# Reading a minibinder interface on a phosphohexomutase domain

The target is an alpha-D-phosphohexomutase alpha/beta/alpha domain-containing protein from an Actinomycetes bacterium, possibly just one domain of it.

Target sequence: MIDEQGREISVEQTLLLFLRLIGSNGRRGKLAFPVTVTSEVDRMAKGTGLEIVRTPVSLAELTHYAAKDGVVFAGALGGGYVFPEFLPAYDAVASLCKLLELLAPANEPISQLVSELPVSTLVHRQLPCPWAMKGLVMRVLSERLRNRKLDLTDGIKVFEKRGWAQVLPDPDEPFVHIYAEGKTEADSQALEAELQALVEEIMQTEEAAATT

Starting minibinder, 71 residues: SNEEAERRVEKLKEELVKAVQKGDFERAIEIAEELEEIIEKNYSEETMFKIVNELQKLIFKAKGEYIKANQ

Folding the sequences together gives this model.
Amino acid sequence: MIDEQGREISVEQTLLLFLRLIGSNGRRGKLAFPVTVTSEVDRMAKGTGLEIVRTPVSLAELTHYAAKDGVVFAGALGGGYVFPEFLPAYDAVASLCKLLELLAPANEPISQLVSELPVSTLVHRQLPCPWAMKGLVMRVLSERLRNRKLDLTDGIKVFEKRGWAQVLPDPDEPFVHIYAEGKTEADSQALEAELQALVEEIMQTEEAAATT
Amino acid sequence: SNEEAERRVEKLKEELVKAVQKGDFERAIEIAEELEEIIEKNYSEETMFKIVNELQKLIFKAKGEYIKANQ
């Protein structure tokens, strides 16, 4: 997306912008986001009439949640899919009309609105993981993290004081996704590296056992 | 024909941008409804997403220009 000054707006910034615009209109309701979307959406919804609902990552699941009563927006930031438009029926073509309806009452410059958005430190990496190991990695990881604060909606999301990290198996390719978001970029990188190292350790241990 | 659909999409795209730049959102929504119908009928899903994404960028820019001009 490009603002009125010719500056590029990231897909994530566009998603947060839509949240801000919905909230500015005094609208109440539920916003559906996959579990991999930045925690900034939760902070932005505080003190508003908006409730954040976390979904599995797949587009089919997001569309299912978008059809539920009280859901006024659904958006995604995932494995190459980010849908900053309104998705009540998941029709990309209908999103032009929905975008126009959302923008019509806005009176502030887009560049100003974007400059007021929180800055996410969310990082994402793909880690090679053989098909045969994906299920095993997730089972062992779940056991090792059992005493931690977790969200198991899709993959394993672990919460820490510095932020969160998540492992999500790719449904189509031989890798897993590692997401992390901390209070700073350094925290995000540390969280991502820590979870990646744990997954790699599990794979190495199980690969050695299988070859014996 | 696909050539006719492409010409109409380009014409409607120009009209859409102008409507948004003027703040005429009723007209802009009418144009978008027609664009949505043409695009859905005439293009593959992949091409449809590319065209829709481009149009969203144009709408965004045109709205920004309208706001800037009216401050």
């Amino acid at each position: 997306m490009i603002d009125e000054q010719g500056r590029e707006i990231s897909v994530e910034q566009t998603l947060l912008l839509f949240l801000r615009l919905i909230g500015s209109n005094g609208r109440r309701g539920k916003l559906a986001f996959p579990v991999t979307v930045t925690s900034e959406v939760d902070r932005m919804a505080k003190g508003t009439g908006l409730e954040i609902v976390r979904t599995p990552v797949s587009l089919a699941e997001l569309t299912h949640y978008a059809a539920k009563d009280g859901v006024v927006f659904a958006g995604a930031l995932g494995g190459g899919y980010v849908f900053p438009e309104f998705l009540p029926a998941y029709d990309a073509v209908a999103s032009l009309c929905k975008l126009l309806e959302l923008l019509a009452p806005a009176n502030e410059p887009i560049s100003q609105l974007v400059s007021e958005l929180p800055v996410s430190t969310l990082v994402h990496r793909q880690l090679p993981c053989p098909w045969a190991m994906k299920g095993l990695v997730m089972r062992v990881l779940s056991e090792r993290l059992r005493n931690r604060k977790l969200d198991l909606t899709d993959g394993i999301k672990v919460f820490e004081k510095r932020g969160w990290a998540q492992v999500l198996p790719d449904p189509d390719e031989p890798f897993v996704h590692i997401y992390a978001e901390g209070k700073t970029e350094a925290d995000s990188q540390a969280l991502e590296a820590e979870l990646q190292a744990l997954v790699e350790e599990i794979m190495q241990t199980e690969e050695a056992a299988a070859t014996t | 024909s696909n050539e006719e659909a492409e010409r109409r999409v380009e014409k409607l795209k120009e009209e859409l941008v102008k409507a948004v730049q003027k703040g005429d959102f009723e007209r802009a929504i009418e144009i978008a409804e027609e664009l949505e119908e043409i695009i859905e009928k005439n293009y593959s899903e992949e091409t449809m997403f590319k065209i829709v994404n481009e149009l969203q960028k144009l709408i965004f820019k045109a709205k920004g220009e309208y706001i800037k001009a009216n401050q």

The site centers on a largely hydrophobic target helix bearing V93, L96, C97, L100, L103 and A104, with flanking loops and the strand M1 to D3 nearby. The binder meets it with helices 2 and 3.

All structures and outcomes here are computed, and none is confirmed by experiment. Mutations are always in the binder. Each variant is built from and compared with the reference, the best design so far, and only improvements carry forward.

## The ends and middle of the target helix

Q: Binder I39, in helix 2, only grazes target V93. How would I39Y change the interaction?

A: It is predicted to weaken it. Y39 finds no steady partner, and binder E36 loses its contact with target L96 and its hydrogen bond to the C97 backbone. The larger ring may disturb how helix 2 sits.

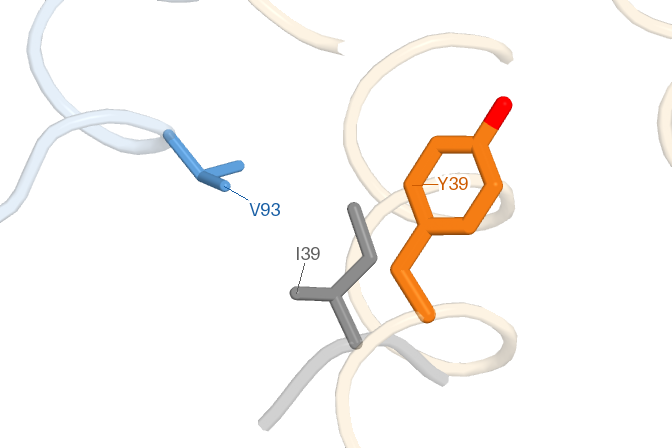
I39Y near target V93, with the old side chain gray, the new one orange and target residues blue. In every panel, a dashed line is a polar contact in that particular model; only those that persist from model to model count as bonds in the text.

Q: Binder K63, in helix 3, lies against target L103 and A106 and hydrogen-bonds to the backbone of L103, A104 and A106. Is K63H beneficial, detrimental or neutral?

A: Beneficial in the prediction, so K63H joins the reference. H63 keeps only the L103 contact, while binder F25, I29 and F60 newly reach target L103, E101 and D3, respectively. A compact polar ring may let the helices settle better, despite the lost hydrogen bonds.

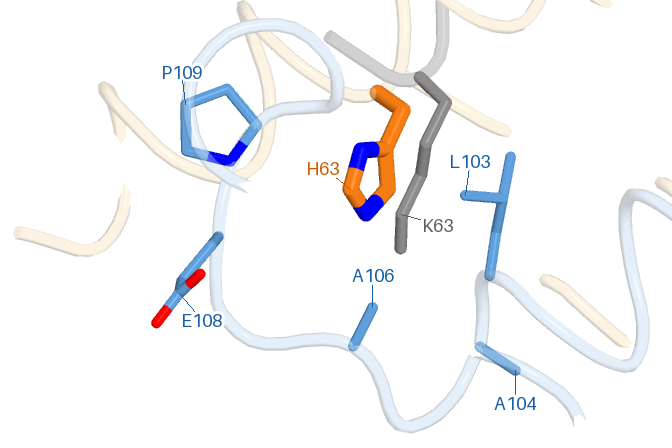
K63H with target L103, A104, A106, E108 and P109.

Q: Binder E33, in helix 2, rests against target C97. Where does E33R land relative to the reference?

A: About on par, as modelled, so E33 stays. R33 only brushes C97, and charge seems to matter little here.

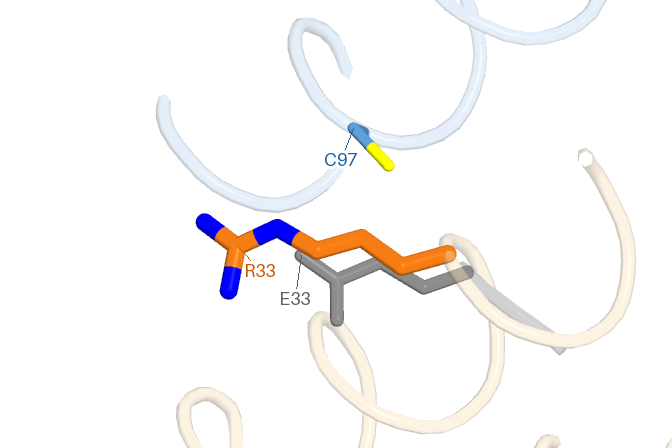
E33R beside target C97.

## Helix 3 between the target strand and L103

Q: Binder F60 touches target M1, D3, E4, L99, L103 and I110. Does F60M lose or gain affinity?

A: It loses predicted affinity. M60 contacts target I2, D3, E4, L96, L100 and I110 as the binder shifts. That movement may be the cost: binder A28 and I29 leave target L100, and binder E26 nears the like charge of target E101.

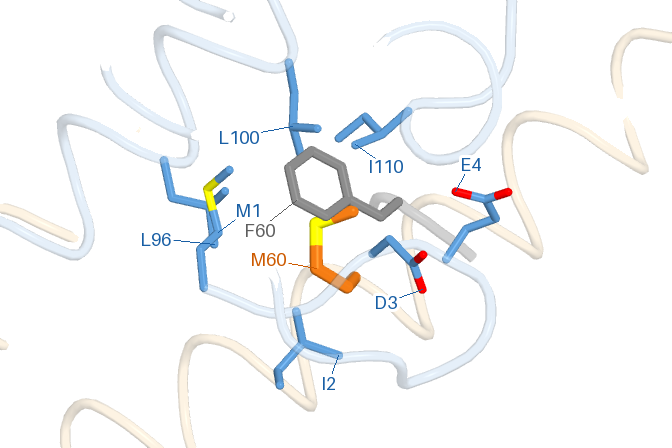
F60M with target M1 to E4, L96, L100 and I110.

Q: Binder H63 leans on target L103. Should H63F be considered a gain-of-binding variant?

A: No, it is predicted to lose binding by a wide margin. F63 reaches target L100, L103 and A104, but the binder moves, again drawing its A28 and I29 off L100. The larger, nonpolar ring probably gains its contacts at the expense of helix 2.

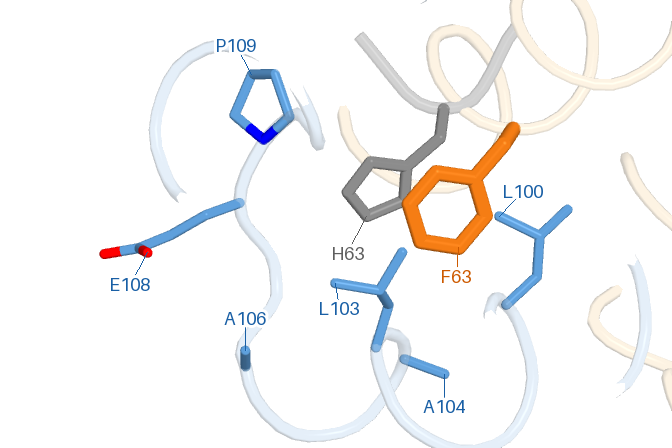
H63F with target L100, L103, A104 and nearby loop residues.

Q: Binder F60 still spans target M1, D3, E4, L99, L103 and I110. How would F60A change the interaction?

A: It is expected to strengthen it, and the reference becomes F60A/K63H. A60 touches only target D3, while binder Q56 and I59 gain contact with target L96. Removing bulk may let helix 3 seat more closely, which the still lengthy methionine would not allow.

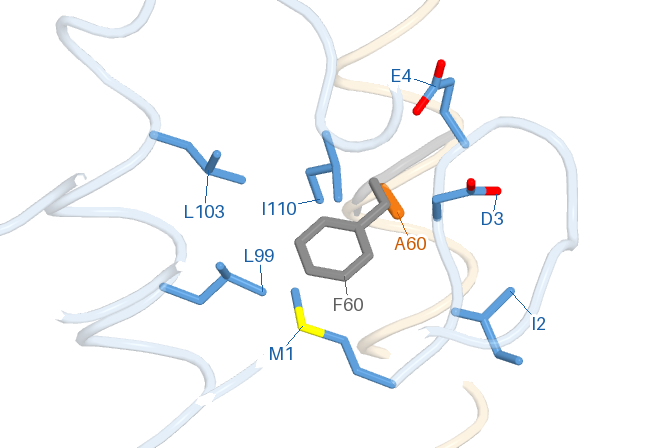
F60A with target M1 to E4, L99, L103 and I110.

## Helix 2 along the target helix

Q: Binder A32 makes only glancing contact with target C97 and L100. Which label fits A32S: beneficial, detrimental or neutral?

A: Detrimental, by prediction. S32 skims the same residues, so the contacts do not explain the loss. A hydroxyl may be costly to bury beside this nonpolar surface.

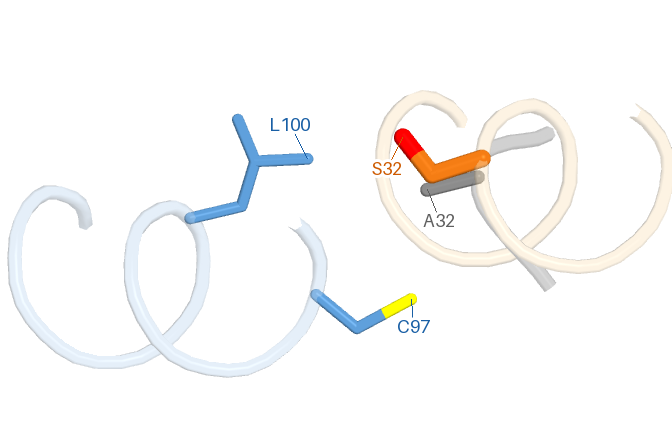
A32S near target C97 and L100.

Q: Binder A28 sits against target L100. Where does A28E land relative to the reference?

A: Far below it in the model. E28 hardly reaches L100, although binder I67 picks up target P109. A longer, charged side chain probably suits this close hydrophobic contact poorly.

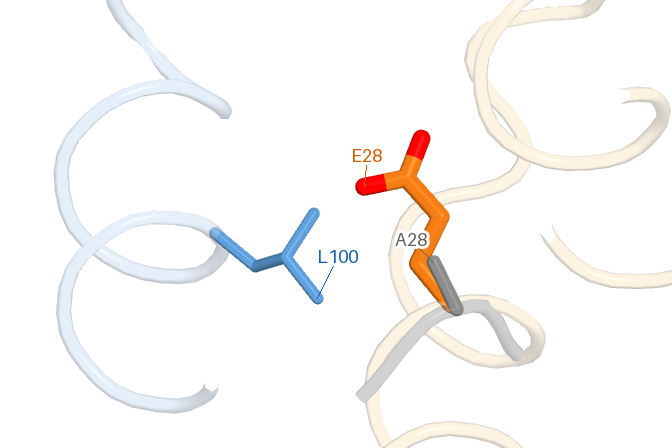
A28E beside target L100.

Q: Binder A32 lies just within reach of target C97 and L100. Does A32K lose or gain affinity?

A: It loses a great deal of predicted affinity. This is despite K32 lying against target L96, C97 and L100, and binder H63 gaining a hydrogen bond to the target L103 backbone. Burying a charge likely outweighs these gains, in line with the milder penalty for serine.

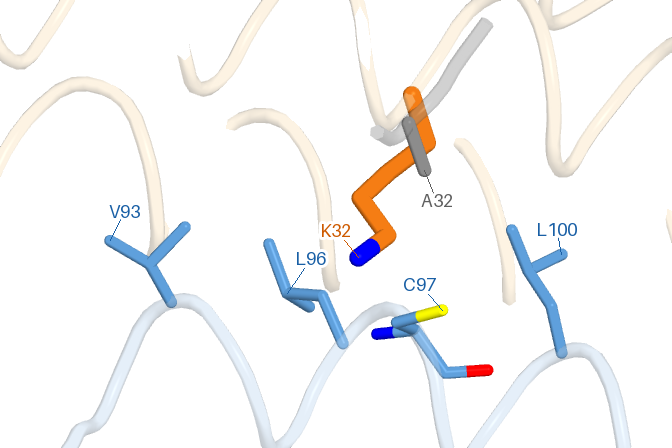
A32K with target V93, L96, C97 and L100.

Q: Binder E36 touches target V93 and sits near the like charge of target D91. Should E36K count as a gain-of-binding variant?

A: No, predicted binding is about unchanged, so E36 stays. K36 forms a salt bridge with D91 and contacts target V93 and A94. The ion pair may only just repay the cost of shedding water and ordering a flexible side chain.

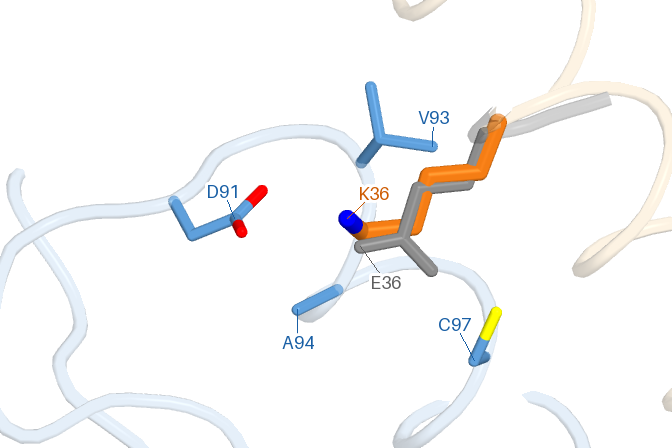
E36K with target D91, V93, A94 and C97.

Q: Binder E33 now only brushes target C97. How would E33Q change the interaction?

A: The model suggests little change, and the mutation is not kept. Q33 is equally marginal to C97. Together with E33R, this suggests a tolerant position at the rim.

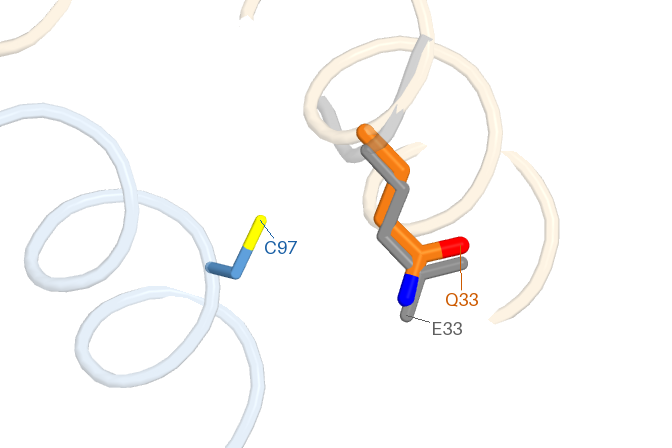
E33Q beside target C97.

Q: Binder F25 rests on target A104. Is F25L beneficial, detrimental or neutral?

A: Strongly detrimental, as computed. L25 touches target L100 and A104, while binder I59 loses target L96. The broad aromatic ring may steady the binder in a way leucine cannot.

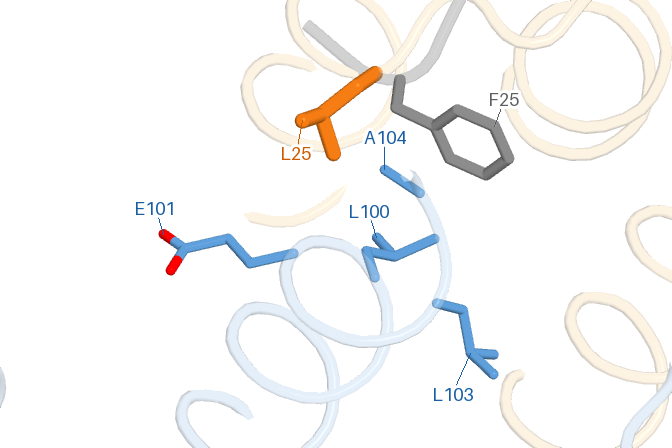
F25L with target L100, E101, L103 and A104.

Q: The methyl group of binder A28 meets target L100. Where does A28L land relative to the reference?

A: Far below it, by prediction. L28 still touches L100, but binder I29 loses target L100 and E101, and binder V52 loses target L96. Since leucine and glutamate both fare badly, size is the likely problem: a larger side chain may prop the helices apart.

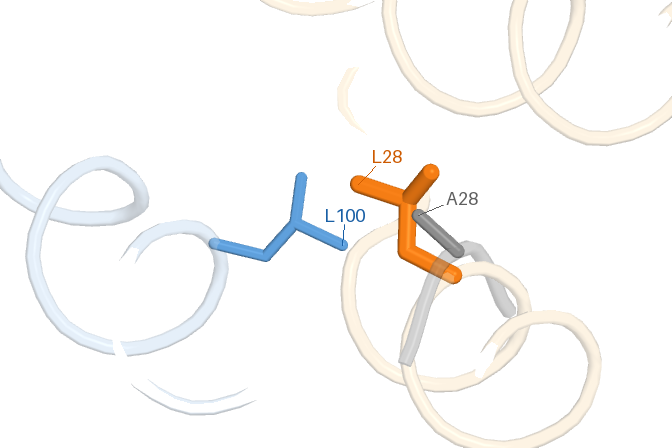
A28L beside target L100.

## Helix 3 near target L96 and A92

Q: Binder Q56 contacts target M1, I2 and L96 and hydrogen-bonds to the I2 backbone. Does Q56W lose or gain affinity?

A: It loses modelled affinity. W56 touches target M1, T14, F18, S95, L96 and L99 and hydrogen-bonds to S95. However, the bond to I2 disappears and binder I59 leaves L96, which may cost more than the ring adds.

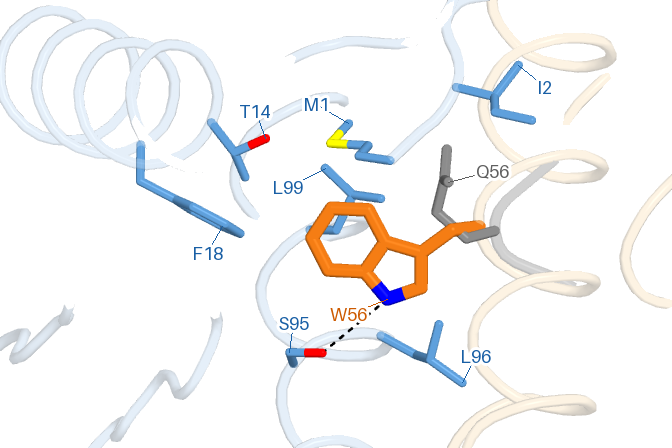
Q56W with target M1, I2, T14, F18, S95, L96 and L99.

Q: Binder F49 lies against target A92. Should F49L be considered a gain-of-binding variant?

A: No, it is predicted to be neutral, so F49 stays. L49 scarcely reaches A92, suggesting that this peripheral contact contributes little.

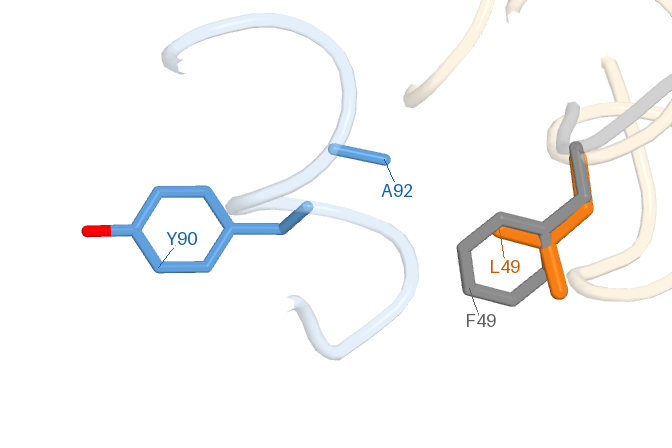
F49L near target Y90 and A92.

## The whole interface

The best design overall is F60A/K63H, with a confidently predicted interface that ranks far above the starting one.

Final sequence: SNEEAERRVEKLKEELVKAVQKGDFERAIEIAEELEEIIEKNYSEETMFKIVNELQKLIAKAHGEYIKANQ

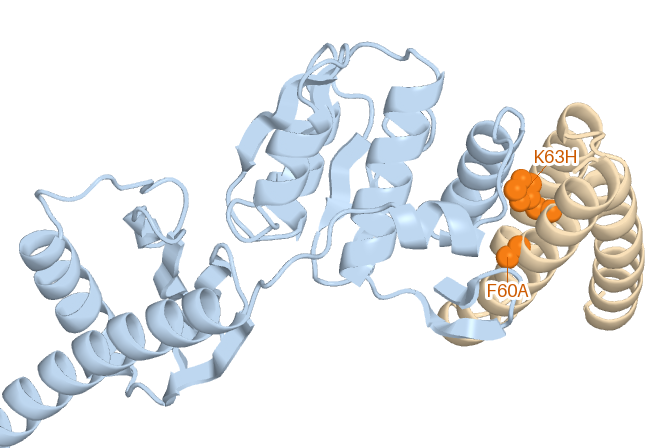
The final complex, with the target pale blue, the binder pale orange and the F60A/K63H side chains as orange spheres.

The predictions favor a close hydrophobic fit along the target helix. Binder M48, V52, L55 and I59 cover the stretch from target V93 to L100, and binder A28 and I29 also meet L100. Among the side chains tried, the binder does best with phenylalanine at 25, alanine at 28, 32 and 60, histidine at 63, and glutamine at 56, where it hydrogen-bonds to the target strand. Positions 33, 36 and 49 tolerate the substitutions tested.

The predictions disfavor bulk at 28, polarity or charge at 32, leucine at 25, methionine at 60, and large aromatics at 39, 56 and 63. They favor side chains that preserve the fit of both binder helices over those that simply touch more of the target.